Tuning a nanobody against a glutaredoxin-like protein

The target is a glutaredoxin-like protein, or possibly one domain of it: MSTNRRILTKKTENISNFINNYHSDVINEVEESITNNRVVVVGMAYNPHVSKVNKVLGEQGVQFKYLEYGSYFSMWSQRLSIKMFTGFPTYPQVFVDGTLIGGCDDTIKELNEGTLFNDLKKK

The starting nanobody, numbered sequentially like the target: QVQLQESGGGLVQPGGSLRLSCAASGSLTSSTTVGWYRQAPGKQREPVAISDGRGKTEYAEPVKGRFTISRDNAQNKVYLQMNSLKPEDTAVYYCWLWDLDRLEESWGQGTQVTVSS

Backbone model:
């Protein structure tokens, strides 16, 4: 399902080029990871919500790749670029089979009430 | 829920030192992340130093080399050694704890640090 969020389209060429290249190496890494791994968590160090979702996924036996981009002290622009890419404004950002399912609360709800993780939990 | 109580704040001249302490009512373990935040008048609360339960530490750029976070798990204490203090370090300093086992966050009441001549 696509989103209908308004995105300003009229930009000068210089600004479009800047946006297209803004930490594109980080975006490439995220895209490669969600292509090559069934579950990906994108987060940052010392964030309680990131720590919580990683712990809960681990306790359920879900194998996942964790991508960490800095902390409260670093890599602000890289984390901003990821938000621009996904349109989701917070961390963690959790992906199942290439689909963004949300943050910590969304993931826990999916684990408890949904079906996306059913073949990913260990018996 | 873990209770946190800070102490050691006060008035100090530029270039001076203070050691902040934070007493925790519960156990500090390898699953406990601790830190110090500060809030200057008219500014947002910001992180200063964080220590995870495995000894990894990280510092805000303005305090690197001057401040040292440490913890004593046996005594349930967290410390912030602040050296070479500057007027811009003036703030209320808050102890912070994240307990991964209980999934609980705790904040202290804060202690005032004032650096002025």
């Amino acid at each position: 399902m696509s989103t209908n969020r308004r995105i300003l389209t009229k930009k000068t060429e210089n600004i479009s080029n800047f946006i297209n290249n803004y930490h594109s190496d980080v975006i490439n890494e995220v895209e490669e990871s969600i292509t090559n791994n069934r579950v990906v968590v994108v987060g940052m160090a010392y964030n309680p919500h990131v720590s919580k979702v990683n712990k809960v996924l681990g306790e359920q036996g879900v194998q996942f790749k964790y991508l960490e981009y800095g902390s409260y002290f670093s890599m602000w622009s890289q984390r901003l670029s990821i938000k621009m890419f996904t349109g989701f404004p917070t961390y963690p950002q959790v992906f199942v089979d290439g689909t963004l399912i949300g943050g910590c609360d969304d993931t826990i709800k999916e684990l408890n009430e949904g079906t996306l993780f059913n073949d990913l939990k260990k018996k | 829920q873990v209770q946190l109580q800070e102490s050691g704040g006060g008035l100090v001249q530029p270039g001076g030192s203070l050691r902040l302490s934070c007493a925790a009512s519960g156990s500090l373990t390898s699953s406990t992340t601790v830190g110090w935040y500060r809030q200057a008048p008219g500014k947002q609360r910001e992180p200063v130093a964080i220590s995870d339960g495995r000894g990894k530490t990280e510092y805000a750029e303005p305090v690197k080399g001057r401040f040292t976070i440490s913890r004593d798990n046996a005594q349930n204490k967290v410390y912030l050694q602040m050296n070479s203090l500057k007027p811009e370090d003036t703030a209320v300093y808050y102890c912070w704890l994240w307990d991964l086992d209980r999934l609980e966050e705790s904040w202290g009441q804060g202690t005032q640090v004032t650096v002025s001549s």

All structures and effects here come from a prediction model rather than experiment, so real binding may differ.

The first candidate makes the swap Tyr59→Ser in the nanobody's CDR2, where the tyrosine only grazes the target's Phe73. Predicted affinity is much higher, and this becomes the working design. Serine also just grazes Phe73, while the binder's Trp98 trades packing against target Ser51 for a hydrogen bond to it. These small shifts do not readily explain so large a gain.

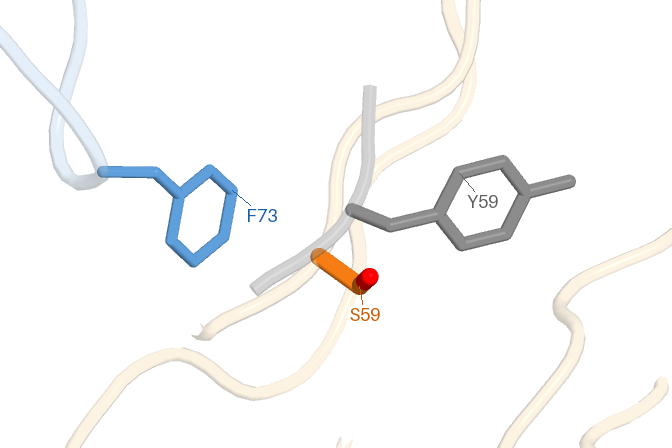
Tyr59→Ser beside Phe73, with the old side chain in gray, the new one in orange and the target's residues in blue. Dashes in these pictures mark polar contacts in a single prediction; some don't hold up in repeat predictions, and the text doesn't count them.

In CDR3, Leu100 lies against the target's Ser51 and Lys55, and its backbone hydrogen-bonds to Lys55. With Leu100→Gln, predicted affinity is far lower. The backbone bond survives, but the side-chain packing goes, as does Trp98's hydrogen bond to Ser51. Glutamine is probably too polar to replace leucine here, and the contacts its neighbors pick up do not compensate.

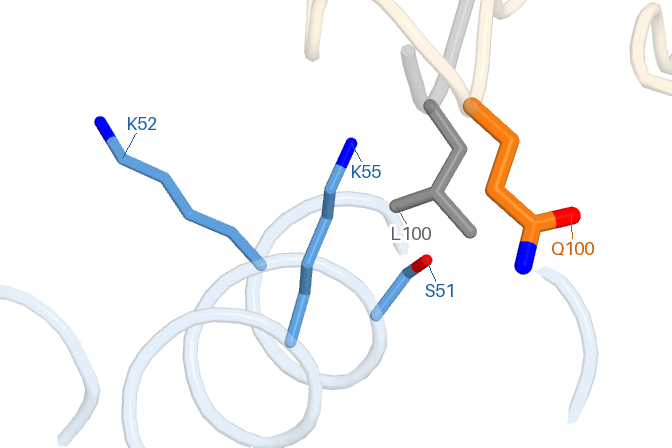
Leu100→Gln, with target residues Ser51, Lys52 and Lys55.

Further along CDR3, Leu103→Asn replaces a side chain that rests on the target's Lys52. This candidate has much lower predicted affinity, and the model cannot place it on the target with confidence. Lysine has a greasy stem beneath its charged tip, and leucine may cover that stem in a way a small amide cannot.

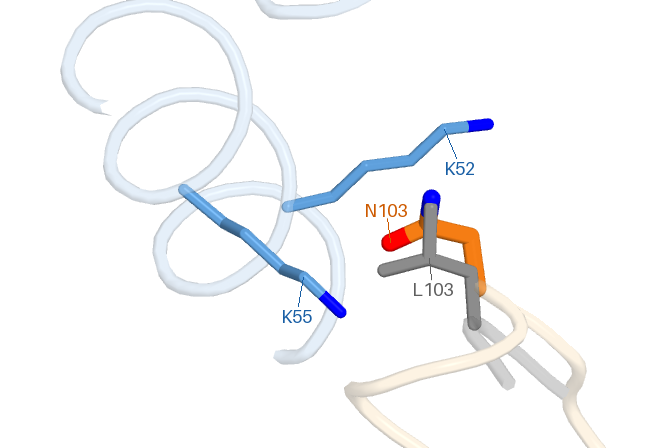
Leu103→Asn near the target's Lys52 and Lys55.

Leu103→Arg puts a long, positively charged side chain at the same contact with Lys52. Predicted affinity is again far lower, with no reliable bound structure to inspect. Repulsion from the target's Lys52 and nearby Lys55 could add to the cost of removing leucine.

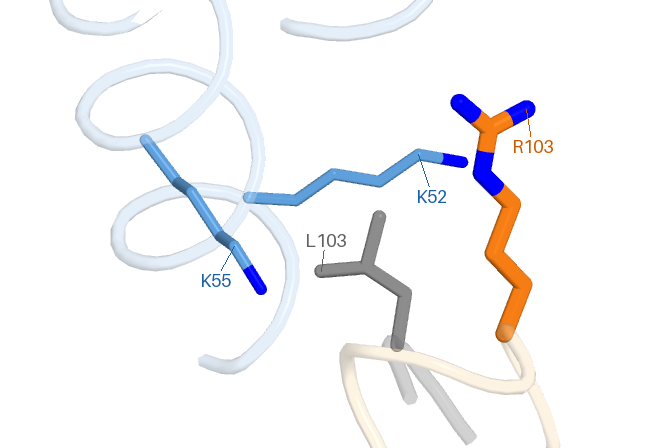
Leu103→Arg, shown with Lys52 and Lys55 of the target.

The next candidate carries Trp96→Glu, at a CDR3 position that packs against the target's Pro48. The result is a much lower predicted affinity. Glutamate makes no lasting contact with the target, and the interface rearranges: the binder's Lys56 and Thr57 meet Tyr46, while its Pro47 leaves Tyr72. Proline rings sit well against aromatic faces, so the swap likely removes an anchor.

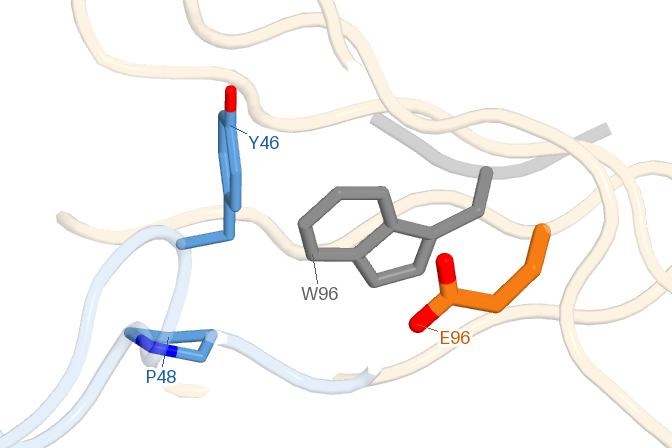
Trp96→Glu, with the target's Tyr46 and Pro48.

Ile50, in CDR2, touches an aromatic cluster on the target's loops, made of Tyr46, Tyr72 and Phe73. Ile50→Val shortens it by one carbon, and predicted affinity is far lower. Valine keeps Tyr46 and Phe73 but no longer reaches Tyr72. Hydrogen bonds from the binder's Glu58 to Tyr46 and from its Leu100 to Lys55 also disappear. The shorter side chain seems to underfill the site.

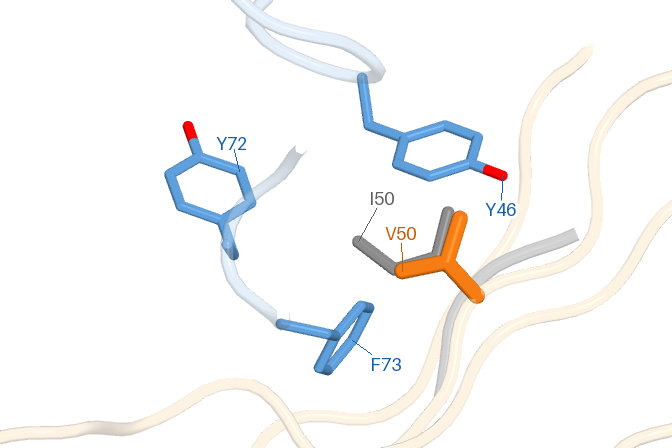
Ile50→Val among the target's Tyr46, Tyr72 and Phe73.

Ile50→Met offers the same aromatic cluster a longer, unbranched side chain. Predicted affinity is higher, so methionine joins Ser59 in the working design. It keeps isoleucine's partners, including Tyr72. Elsewhere, the binder's Thr33 settles against Tyr46 and its Lys56 forms a salt bridge with target Glu68, though Glu58 loses its hydrogen bond to Tyr46. A flexible chain with a polarizable sulfur plausibly fits better among the rings.

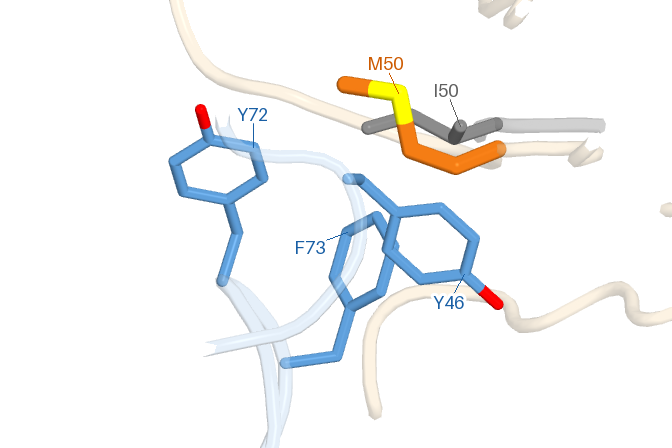
Ile50→Met, with Tyr46, Tyr72 and Phe73 of the target.

Glu105→Gln removes a charge from a CDR3 residue that has no consistent contact with the target. Predicted affinity is essentially unchanged, and the working design keeps glutamate. Glutamine does touch the target's Pro48, and Glu58 regains its hydrogen bond to Tyr46, but extra contacts need not add up to a benefit.

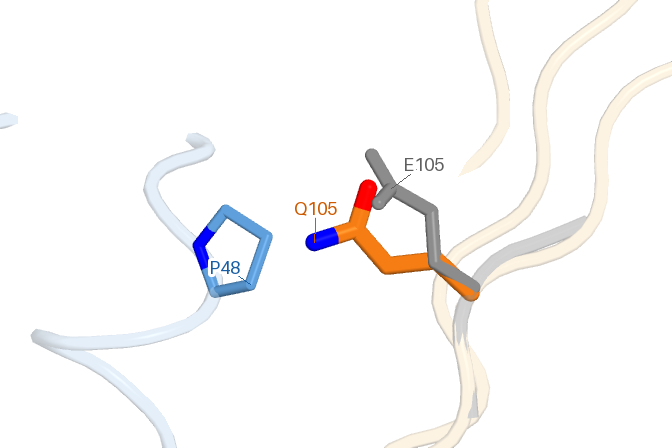
Glu105→Gln beside the target's Pro48.

Trp96→Val returns to the tryptophan on target Pro48, this time with a small hydrophobic replacement. For this candidate, predicted affinity is much lower. Valine fails to hold any contact with the target, and the hydrogen bonds from Trp98 to Ser51 and from Leu100 to Lys55 are lost. Taken with the glutamate result, this suggests that the position needs tryptophan's reach and broad face, and that greasiness alone is insufficient.

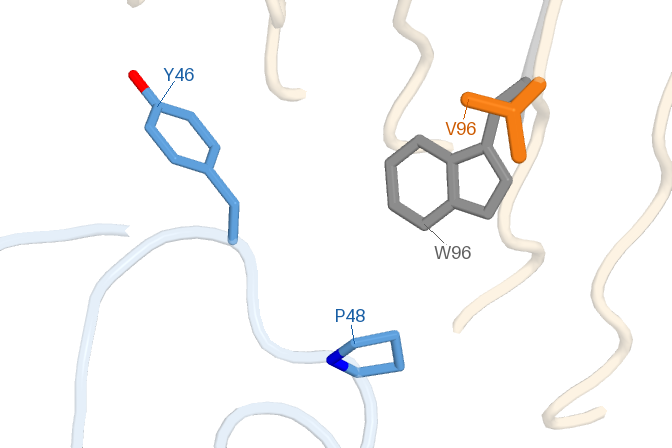
Trp96→Val, shown with target residues Tyr46 and Pro48.

In CDR1, Thr33 now leans on the target's Tyr46. Thr33→Pro gives a far lower predicted affinity. Proline touches Pro48 as well as Tyr46, and new salt bridges appear elsewhere, but the binder loses its packing on Tyr72 and hydrogen bonds to Ser51 and Lys55. Proline restricts the backbone and has no amide hydrogen, which may distort how the nanobody sits.

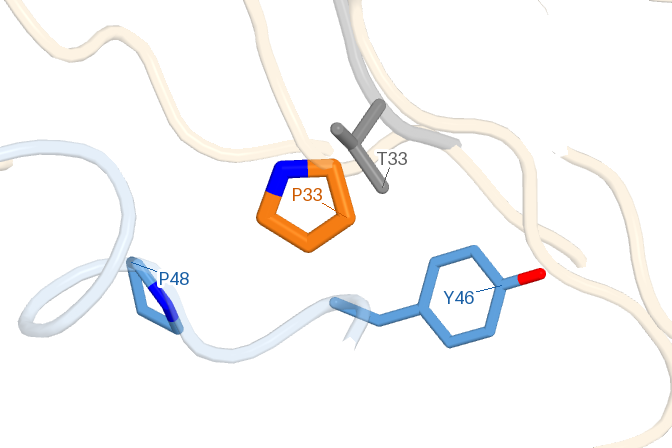
Thr33→Pro next to the target's Tyr46 and Pro48.

Leu103→Glu places a negative charge where leucine packs on the target's Lys52. Predicted affinity comes out much lower. Glutamate both packs against Lys52 and forms a salt bridge with it, so the contacts alone would not suggest a loss. An exposed ion pair competes with water, and it may be worth less than leucine's nonpolar cover.

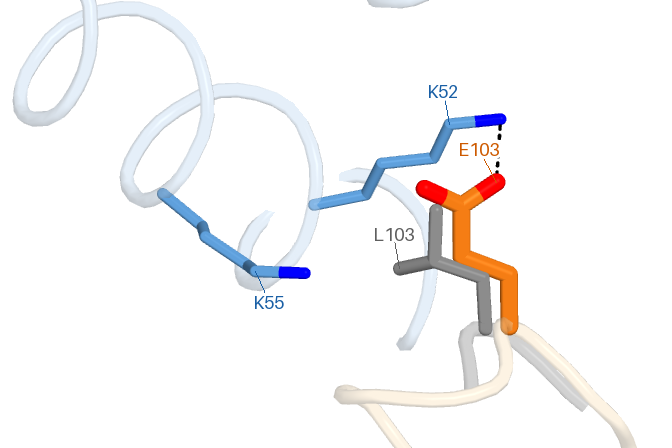
Leu103→Glu, with the target's Lys52 and Lys55.

Thr33→Val keeps the shape of the residue on target Tyr46 while exchanging its hydroxyl for a methyl. Predicted affinity is far lower, and the model finds no convincing way to dock the nanobody. The hydroxyl may matter in a side chain this small, but without a trustworthy structure the cause stays open.

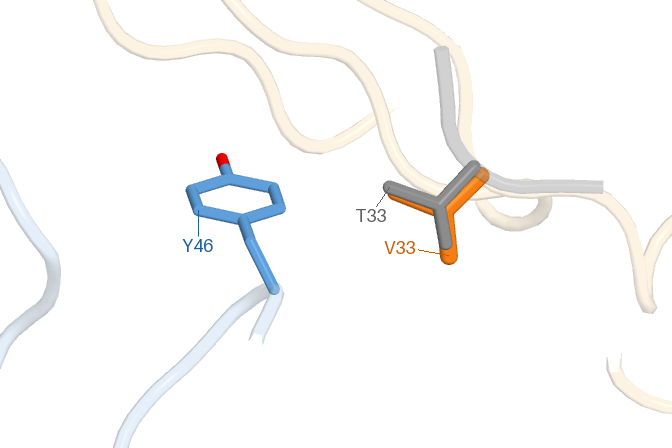
Thr33→Val beside Tyr46 of the target.

Glu58, in CDR2, hydrogen-bonds to the target's Ser71 and packs against Tyr46 and Phe73. After Glu58→Met, predicted affinity is much lower and the binder's placement becomes uncertain. Methionine has a similar length but is a poor hydrogen-bond partner, so the link to Ser71 may be what helps position this side of the nanobody.

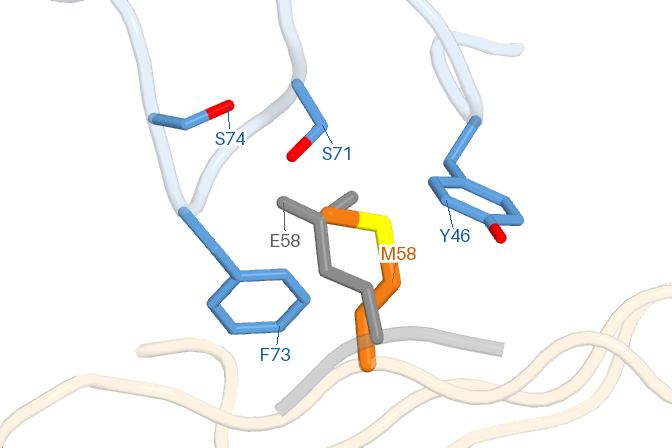
Glu58→Met, with target residues Tyr46, Ser71, Phe73 and Ser74.

Another CDR2 residue, Asp52, also sits against the target's Tyr46. The candidate with Asp52→Ile has lower predicted affinity. Isoleucine still packs on Tyr46, and no other contact changes to account for the drop. Aspartate may help shape its own loop or suit a partly wet location.

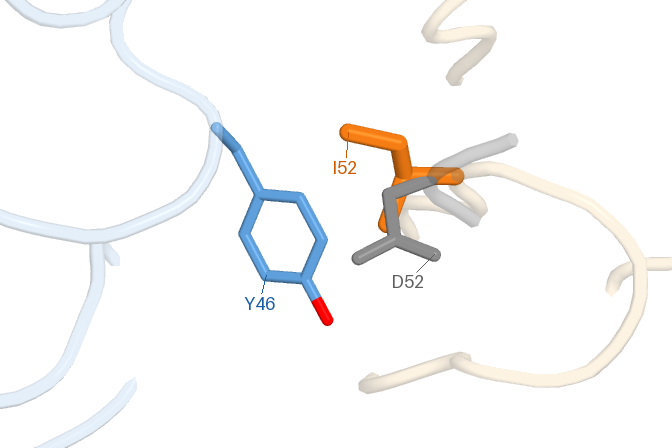
Asp52→Ile against the target's Tyr46.

Thr33→Trp puts a large aromatic ring in place of CDR1's small contact with target Tyr46. Predicted affinity is higher, and the swap enters the working design alongside Ser59 and Met50. Tryptophan keeps Tyr46 and extends to the target's Asn47 and Ser51. The binder's Trp98 adds packing on Ser51 and Leu103 on Lys55, while Leu100 gives up its Ser51 contact and backbone bond, and the Lys56 salt bridge goes. The ring likely pays for these losses by covering surface beyond the reach of threonine, valine or proline.

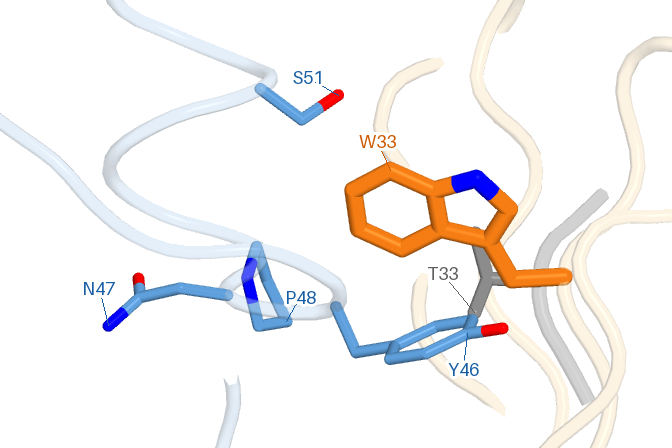
Thr33→Trp, with Tyr46, Asn47, Pro48 and Ser51 of the target.

Leu103 now rests on both Lys52 and Lys55 of the target. With Leu103→Pro, predicted affinity is far lower. Proline keeps no stable hold on the target, although Leu100 returns to Ser51. Its ring probably falls short of the lysines and may also bend CDR3 unfavorably.

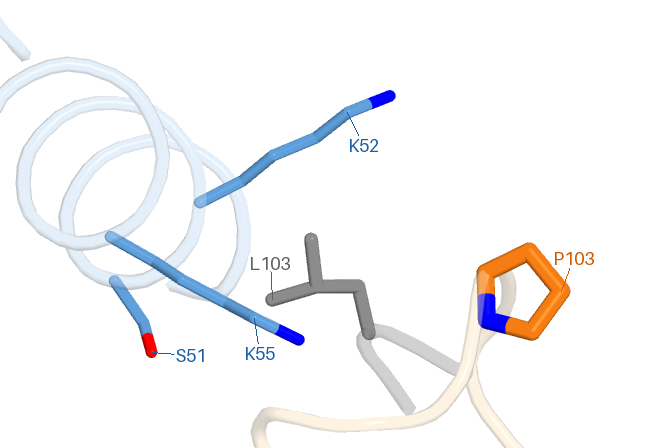
Leu103→Pro near the target's Ser51, Lys52 and Lys55.

Leu103→Gly removes the side chain from those lysines altogether. Predicted affinity is lower, though by less than with proline. Glycine only brushes Lys52. This fits the idea that leucine's packing is valuable, and that an ill-suited replacement can cost more than an empty space.

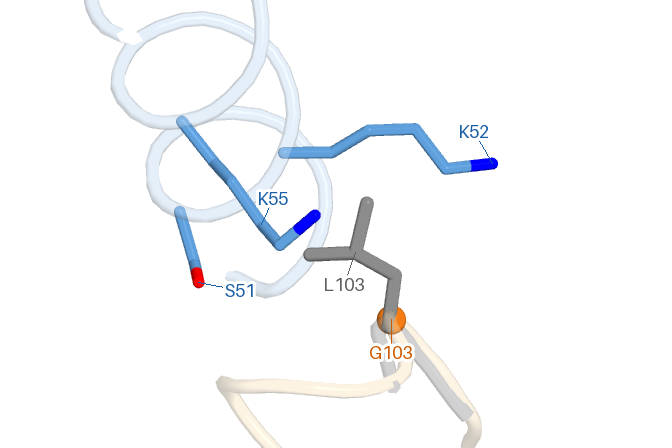
Leu103→Gly, shown with target residues Ser51, Lys52 and Lys55.

Asp52→Met tries a flexible nonpolar chain where aspartate meets the target's Tyr46. Here predicted affinity is lower. Methionine keeps the Tyr46 contact, as isoleucine did, so the contacts again offer no explanation. Since both branched and unbranched replacements lose ground, aspartate's small size or its charge is probably useful.

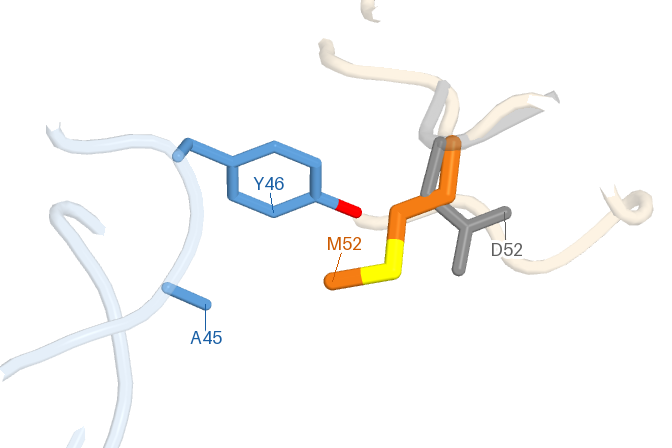
Asp52→Met, with the target's Ala45 and Tyr46.

Trp98, in CDR3, packs against the target's Pro48 and Ser51 and hydrogen-bonds to Ser51. Trp98→Thr leaves predicted affinity much lower. Threonine retains only Pro48. The binder's Trp33 and Leu100 also come against that proline and Asp101 pairs with Lys55, while Leu103 slips off Lys55. Tryptophan's combination of a broad ring and a hydrogen-bond donor appears hard to replace at the start of this target helix.

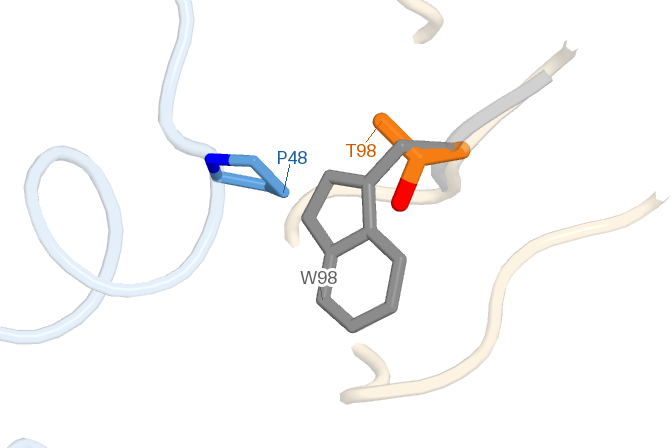
Trp98→Thr beside the target's Pro48, with the old binder laid onto the new pose.

The best design overall combines Tyr59→Ser, Ile50→Met and Thr33→Trp. Its predicted affinity is far higher than the starting nanobody's, and its interface is modelled with confidence.

Its sequence is: QVQLQESGGGLVQPGGSLRLSCAASGSLTSSTWVGWYRQAPGKQREPVAMSDGRGKTESAEPVKGRFTISRDNAQNKVYLQMNSLKPEDTAVYYCWLWDLDRLEESWGQGTQVTVSS

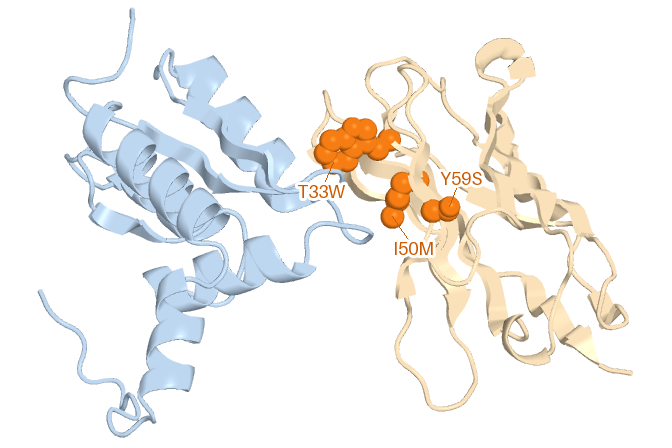
The whole final complex, with the target in pale blue, the binder in pale orange and the side chains that differ from the start as orange spheres.

The predictions favor a binder that covers two neighboring parts of this target. On the aromatic loops, Tyr46, Tyr72 and Phe73 are best served by a long, flexible hydrophobic residue, the binder's Met50, with framework residues Pro47 and Ala60 packing alongside. Polar residues belong around that contact: Glu58 to hydrogen-bond with target Ser71, and Asp52 beside Tyr46. At binder position 59, serine is favored over tyrosine for reasons that remain unclear.

Toward the helix, the predictions favor large aromatic side chains. The binder's Trp33 spans target Tyr46, Asn47 and Ser51, Trp96 covers Pro48, and Trp98 lies on Pro48 while hydrogen-bonding to Ser51. The target's Lys52 and Lys55 are best met by the nonpolar Leu103, and leucine also outperformed glutamine at binder position 100 when tested before Trp33 arrived.

The changes the predictions disfavor are shrinking the side chains at binder positions 50, 96 or 98, putting proline at 33 or 103 or valine at 33, making 52 or 58 hydrophobic, and making 103 polar or charged. Even a salt bridge to the target's Lys52 is predicted to be a poor trade for leucine's packing.